Engineer: The target is a DUF6984 domain-containing protein from Acinetobacter.

Target sequence, possibly a single domain of the protein: MKLLTIDEIFIIKSLIEISQIKINIPVALDKCYSIPMNDGGMGSFKIIYPEEICSDFGELTTTGTQIDYSDHGKYVNIALFIDRNFIPREIDSFVGDSSSLTEPFKIENIKKIYLI

Starting nanobody, numbered sequentially rather than by an antibody scheme: DVQLVESGGGLVQAGGSLRLSCAASGFTINLYYMYWGRQAPGKGREWVSFIRPYSGYTAYASSVKGRFTISRDNAKNTLYLQMNNLKPEDTALYYCAKANGGSSPANIASWGQGTQVTVSS

Computed backbone of the complex, before any changes:
Amino acid sequence: MKLLTIDEIFIIKSLIEISQIKINIPVALDKCYSIPMNDGGMGSFKIIYPEEICSDFGELTTTGTQIDYSDHGKYVNIALFIDRNFIPREIDSFVGDSSSLTEPFKIENIKKIYLI
Amino acid sequence: DVQLVESGGGLVQAGGSLRLSCAASGFTINLYYMYWGRQAPGKGREWVSFIRPYSGYTAYASSVKGRFTISRDNAKNTLYLQMNNLKPEDTALYYCAKANGGSSPANIASWGQGTQVTVSS
């Protein structure tokens, strides 16, 4: 578990900014942590808050907001998942050919930010 | 109540095709990762395919890539698996699943009861 990086914070904020769903950020993101998910190294991570905000956050759903990201020519799609209280819990990263990301996220590799 | 009801299984000759359906109720399938998995006799459960919420990006296990196609009909709230060029090793109980989060297998939360596919040599 490590603090969210500047690049991870930018990704999360960008997905929130264009969302038509009201998103609740209970703690400043620079105080939050990431835990990698078991997705084959595609870059998905859990957002961990420094204090338990709600232990029963239910199932997670996506906001419909998307990032198109280029990992050295490989297409990557990044999405935000929120809980029943509209609190961000996961960033889901999907590499189009199902391979691993070559390196941690970089803001410069973002190609498009959009709402479906 | 989340329910997943698979249908469309049966006995088919090698080289044949089947289309499986998974009727979902109690949730909107377009909002979740949806999976097809299978379990052959004497083997562990393996994932077969999944479809991403909204965008509909798909992934396949290497053993079925190019032969199987996952899709969904949001108006009918139904997930499909088109299985072409079936082989005896595809014989298994096929089930659909709903995830409560991203693409990680740890997020799979609900399973259907399955539909049997038997491929004769």

Analyst: Every structure and binding outcome here comes from computation, and none from experiment.

Engineer: How does the nanobody fare with Y33F, S55T and G101E together?

Analyst: That candidate is inferior by the score, so the starting design remains the parent. Binder Y33 lies against target F81 and hydrogen-bonds to target D92, and phenylalanine lacks its hydroxyl. G101E also puts an acid near target E90. Either could hurt, but the model cannot place this candidate reliably, and no single change can be blamed.

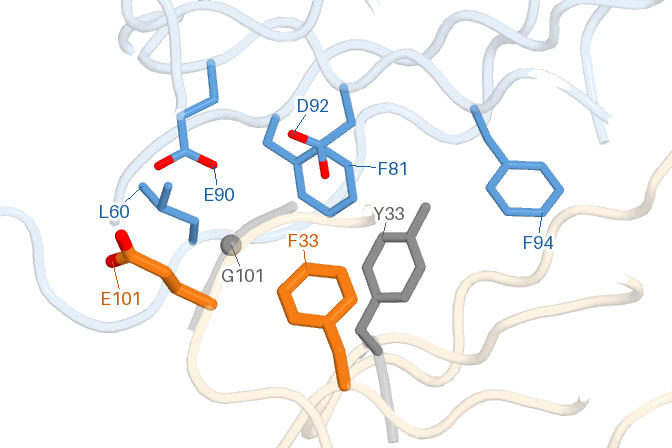
Y33F and G101E near target F81, E90 and D92, with old side chains gray, new ones orange and target residues blue. Only one of the repeated predictions is pictured each time, with dashes for its possible hydrogen bonds; only those that persist from model to model count as bonds in the text.

Engineer: What about S103K, in CDR3?

Analyst: It is more likely to bind, by the model, and becomes the parent. Serine only hydrogen-bonds to target D92. Lysine keeps the backbone bond there, forms salt bridges with target D39 and D92, and hydrogen-bonds to target S44 and the S93 backbone. It also rests against target M42 and F94. A long, greasy stem with a positive tip seems well matched to this partly hydrophobic, acidic site.

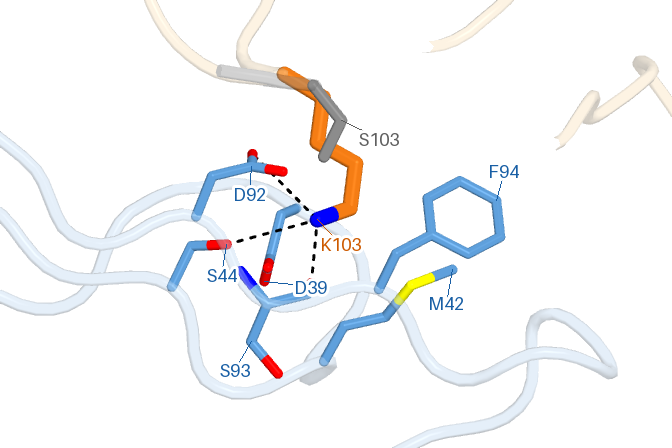
S103K among target D39, M42, S44, D92, S93 and F94.

Engineer: And K103P at the same position?

Analyst: The score makes it far inferior, and lysine stays. No dependable structure emerges, but proline has neither the charge for the salt bridges nor a backbone NH to donate to target D92, which probably explains the drop.

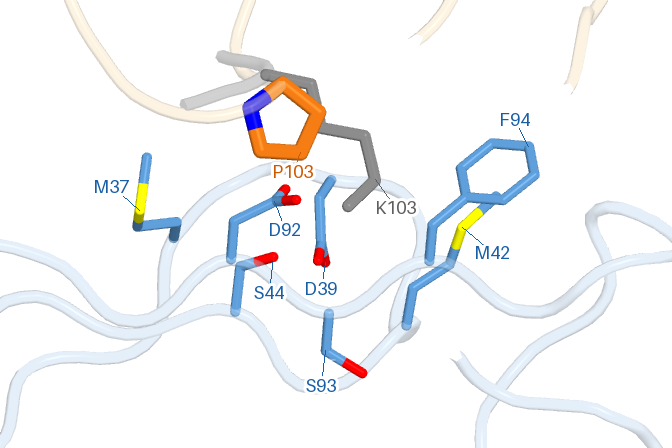
K103P with target D39, M42, D92 and F94.

Engineer: Suppose we combine N100S, K103R and N107D.

Analyst: Binding becomes much less likely, by the model, and the placement is uncertain. Arginine keeps the charge, though its broad tip may not fit where lysine's does. Binder N107 hydrogen-bonds to target E90, which an aspartate could repel, and binder N100 leans on target E59. These effects cannot be separated.

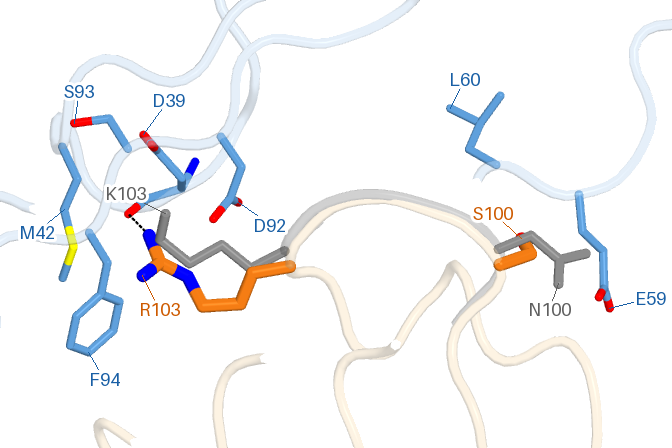
K103R and N100S with target D39, E59, L60 and D92.

Engineer: What do P53W, N100R and K103T give?

Analyst: A far inferior candidate by the score, without a trustworthy bound structure. Threonine cannot reproduce lysine's bridges to target D39 and D92. Tryptophan adds considerable bulk in CDR2, where binder P53 only grazes target T62 and F81. Both are plausible costs, and N100R may contribute.

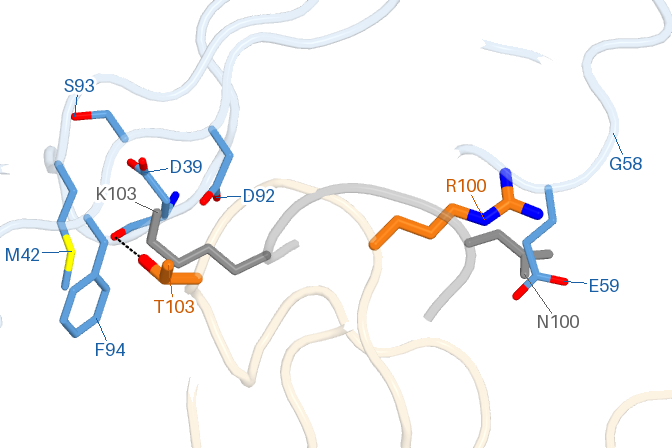
K103T and N100R with target D39, E59, D92 and F94.

Engineer: How does S55I, in CDR2, compare?

Analyst: It is far superior by the score and is carried forward with K103. Serine has no lasting contact, whereas isoleucine sits against target N77. Elsewhere, binder Y57 gains contact with target G96, and binder P105 eases off target N38. A branched hydrophobic side chain may fill space that serine leaves open, although these modest shifts only partly explain so large a gain.

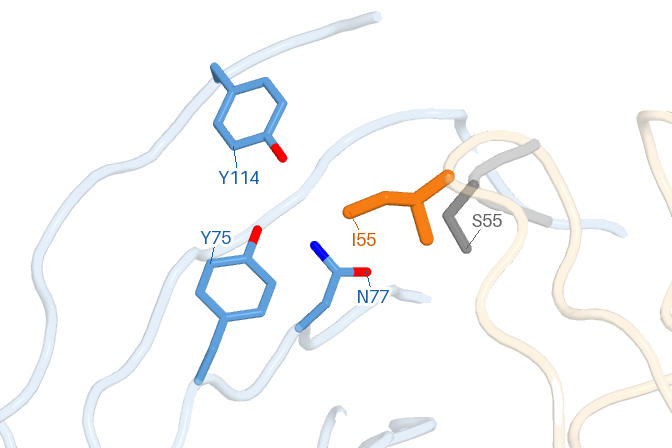
S55I beside target Y75, N77 and Y114.

Engineer: What happens with R52Q, Y57G and N100D?

Analyst: The score is about level, so the parent stays. Binder Q52 gives up arginine's salt bridge to target D92 but still hydrogen-bonds to target N77 and touches F94. Glycine loses the tyrosine's packing against target Y75, F94 and G96, and binder D100 brings a like charge close to target E59. Binder I55 picks up target Q66. Apparently the lost contacts are dispensable, or gains and losses cancel.

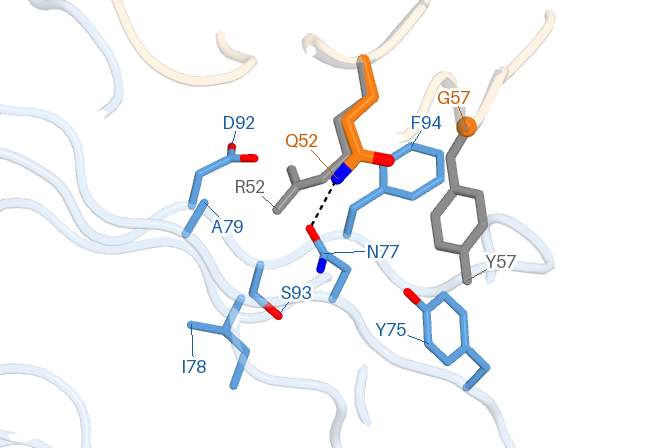
R52Q and Y57G with target Y75, N77, D92 and F94.

Engineer: And Y54L with K103L and P105Y?

Analyst: By the model, that is much less likely to bind. Binder L54 keeps tyrosine's partners, target T62, G64 and I116, while binder Y105 finds no stable contact. Binder L103 still touches target D39 and keeps the backbone bond to D92, but both salt bridges disappear. I suspect that loss most, although it is not isolated and binder Y33, Y57 and T58 also lose contacts.

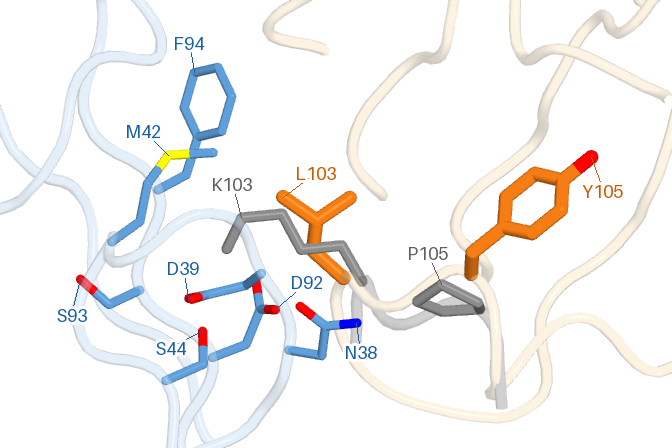
K103L and P105Y with target N38, D39, M42 and D92.

Engineer: Take R52S, P53A and I55G, all in CDR2.

Analyst: Together they are far inferior by the score, and the model finds no convincing arrangement. All three side chains shrink, including two that contact target N77 in the parent. Removing a proline and adding a glycine may also loosen the loop.

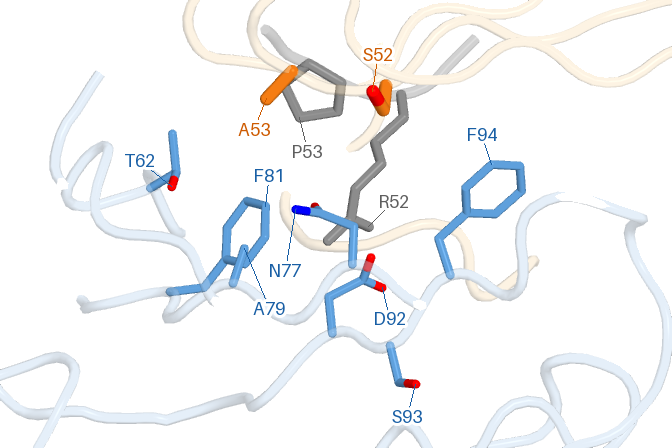
R52S and P53A with target T62, N77, F81 and D92.

Engineer: Where do T58S, G101Q and S104D land?

Analyst: They leave the nanobody much less likely to bind, by the model, with its contacts unresolved. In the parent, binder G101 skims target L60, F81 and E90, so glutamine may lack room. Binder S104 brushes target M37 and N38, and binder T58 bonds to target S98 through its backbone. Any of the three could matter.

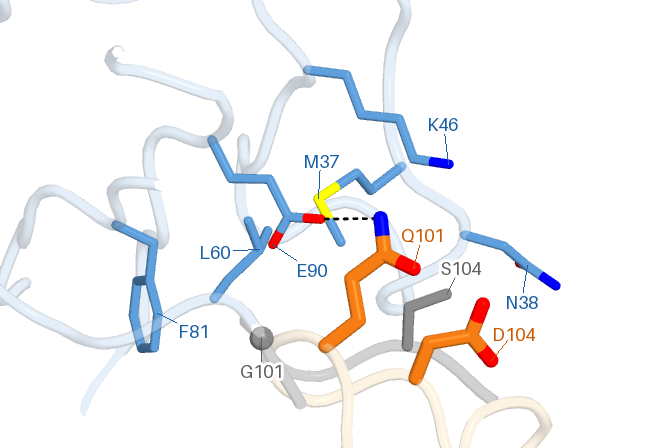
G101Q and S104D with target M37, N38, L60, F81 and E90.

Engineer: What does N100D do alone?

Analyst: It is inferior by the score. Aspartate still lies against target E59, but now two negative charges are neighbors. The backbone bond to target L60 goes, as does the bond from binder N107 to target E90. Repulsion probably unsettles CDR3, which suggests that R52Q and Y57G offset a cost when they accompany this change.

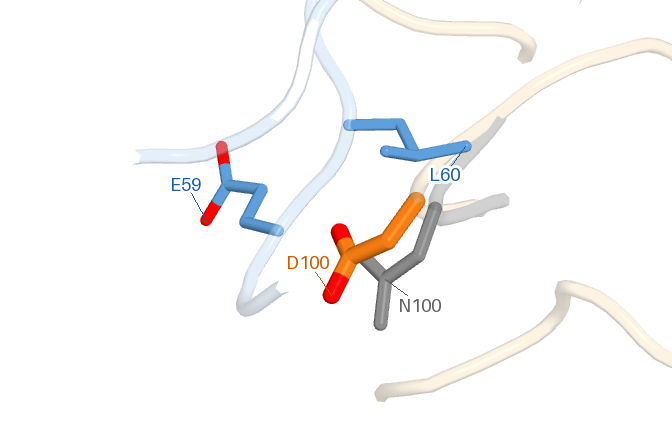
N100D beside target E59 and L60.

Engineer: Consider I55Y, N100G and G102Q.

Analyst: The model rates that combination much less likely to bind and offers no reliable complex. Binder G102 hydrogen-bonds through its backbone to target E90, a close approach that a side chain could obstruct. The candidate also replaces the favorable isoleucine and removes the side chain beside target E59, so the cause stays open.

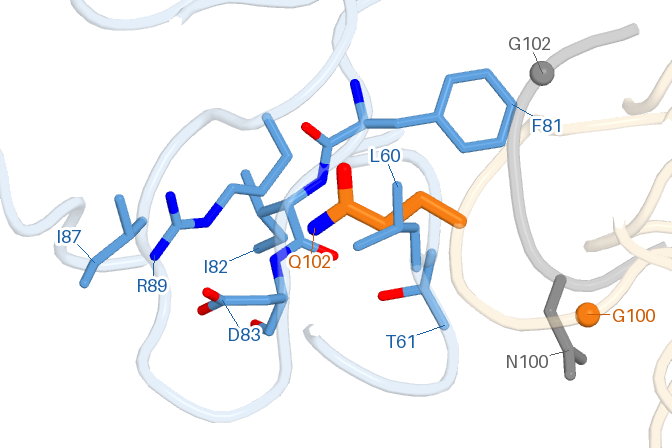
G102Q and N100G, laid onto the parent's pose, with target L60, T61, F81 and R89.

Engineer: How about I55R by itself?

Analyst: By the score, it is far inferior. Arginine forms a salt bridge with target D68, hydrogen-bonds to target Y114 and touches I116. However, the packing against target N77 is lost, along with binder Y57's contact with target G96. The new polar bonds may not repay the cost of stripping water from a long, flexible, charged side chain and holding it still.

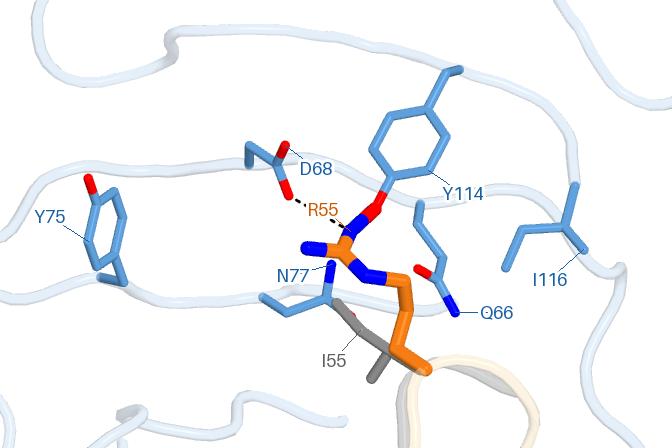
I55R with target D68, N77, Y114 and I116.

Engineer: What comes of R52H, G101S and K103N?

Analyst: A candidate much less likely to bind, by the model, with no clear binding geometry. Asparagine is neutral and shorter than lysine, so it cannot make the salt bridges to target D39 and D92. That fits the other replacements of binder K103, though the histidine and serine may add costs.

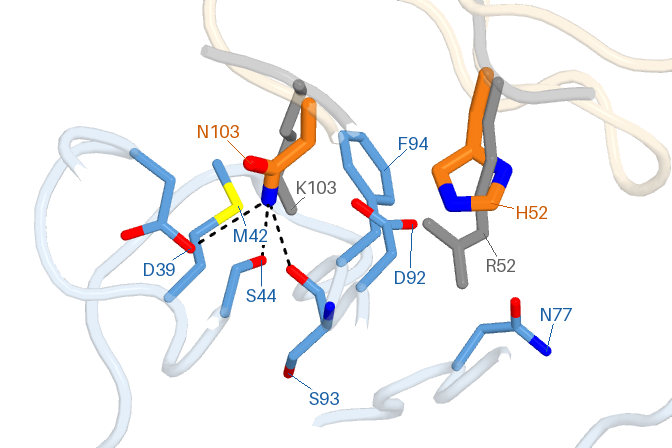
K103N and R52H with target D39, N77, D92 and F94.

Engineer: And Y32K, Y54R and G102F?

Analyst: That set scores as far inferior, and its position on the target is unsettled. It removes two aromatic contacts, binder Y32 on target E59 and T61, and binder Y54 on target T62, G64 and I116. It also adds a ring where the binder backbone meets target E90. Extra positive charge does not appear to compensate, despite the acidic surface.

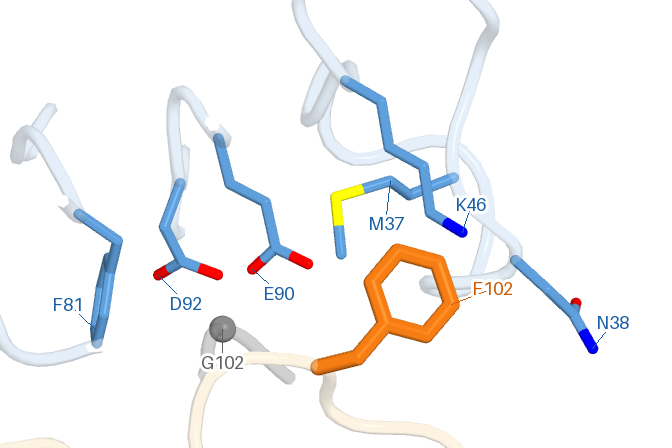
G102F, laid onto the parent's pose, with target M37, K46, F81 and E90.

Engineer: What if the only change is Y54T?

Analyst: Binding is less likely, by the model. Tyrosine spreads across target T62, G64 and I116, while threonine hardly reaches that patch. Binder I55 gains target I116 and binder Y57 bonds to target Y75, but binder Y33, R52 and Y57 each lose a packing contact. Position 54 seems to need a larger side chain.

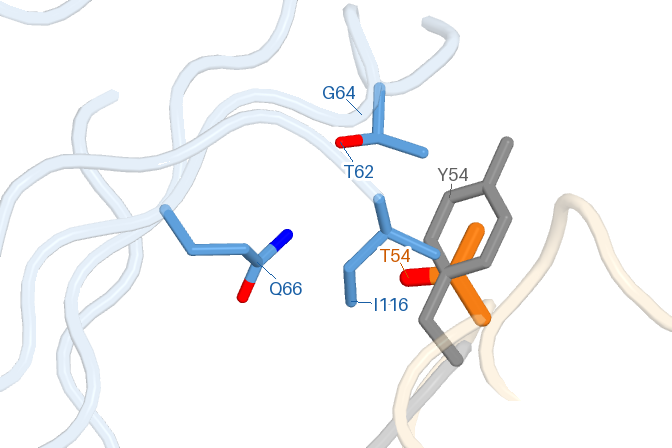
Y54T with target T62, G64, Q66 and I116.

Engineer: How do F50Y, R52Q and Y57G fare?

Analyst: They are superior by the score, and all three join the parent. Binder Y50 rests on target F94 as phenylalanine does, and binder Q52 retains target N77 and F94. Binder G57 makes little contact, while binder Y33 loses target F94 and binder I55 loses target N77. The contacts do not explain the gain. Compared with the level candidate sharing R52Q and Y57G, this one both adds F50Y and keeps N100, so F50Y cannot take sole credit.

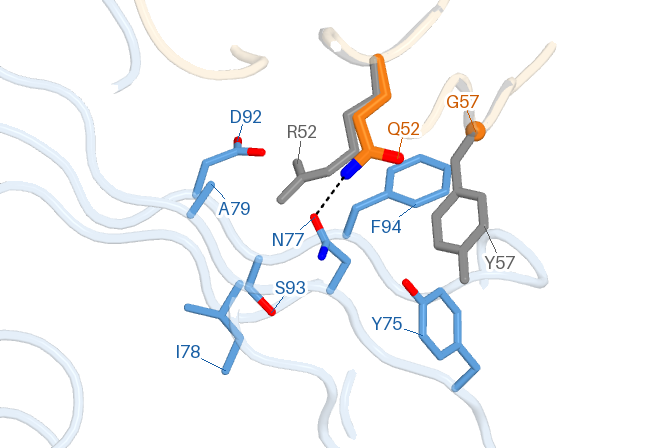
R52Q and Y57G beside target Y75, N77, D92 and F94.

Engineer: What does G101F do on that parent?

Analyst: It makes binding much less likely, by the model. The ring reaches target F57, but binder G102 loses its backbone bond to target E90, binder Y32 its packing against target E59, and binder K103 its contact with target M42. Accommodating the bulk probably displaces the loop.

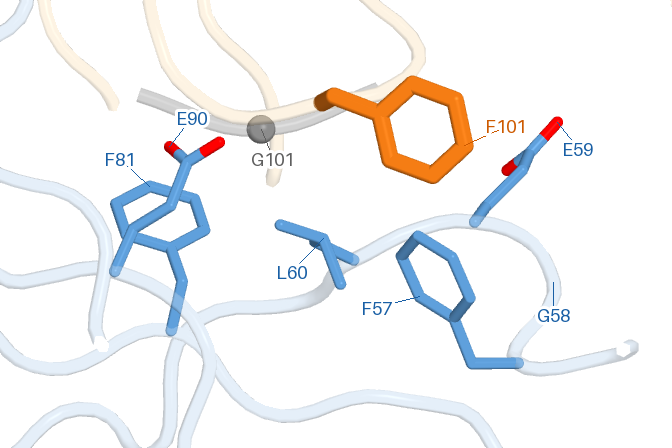
G101F with target F57, E59, L60, F81 and E90.

Engineer: And G101F flanked by N100I and G102V?

Analyst: The result is far inferior by the score, with no credible docking, so the parent stands. Three hydrophobic side chains enter a stretch whose backbone bonds to target L60 and E90. G101F is costly alone, and the other changes do not rescue it.

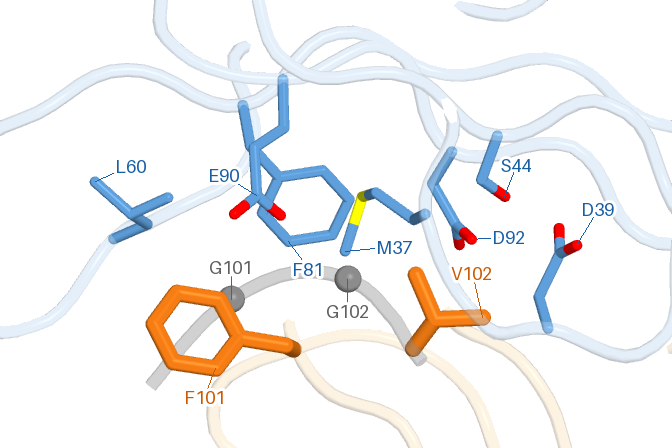
G102V and G101F with target M37, L60, F81, E90 and D92.

Engineer: Which design comes out best overall?

Analyst: The one carrying F50Y, R52Q, S55I, Y57G and S103K. It is far superior to the start by the score, and its interface is predicted with confidence.

Its sequence: DVQLVESGGGLVQAGGSLRLSCAASGFTINLYYMYWGRQAPGKGREWVSYIQPYIGGTAYASSVKGRFTISRDNAKNTLYLQMNNLKPEDTALYYCAKANGGKSPANIASWGQGTQVTVSS

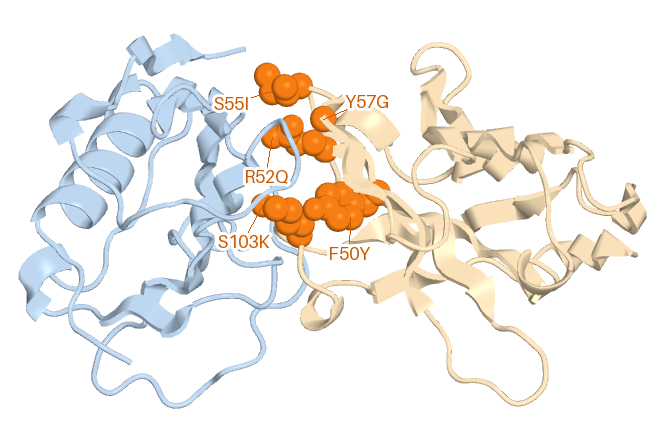
The whole final complex, target pale blue and binder pale orange, with side chains that differ from the start as orange spheres.

Engineer: So what does this target want from a binder?

Analyst: The predictions favor lysine at binder 103, bridging target D39 and D92, and isoleucine at binder 55, which lies against target N77 when introduced and I116 in the final design. Single changes support both. They also favor a large side chain such as tyrosine at 54 over target T62 and I116, neutral asparagine at 100 beside target E59, and glycine at 101.

Other binder contacts persist without being tested alone: Y32 and K98 with target E59, Y33 with target F81 and D92, and G102 and N107 with target E90. Binder Y50, Q52 and G57, around target N77 and F94, are supported only as a group.

The predictions disfavor replacing binder K103, putting an acid at 100 or arginine at 55, and adding bulk at 101 or probably 102. New contacts seem worth little when they come at the expense of established packing and the backbone hydrogen bonds of CDR3.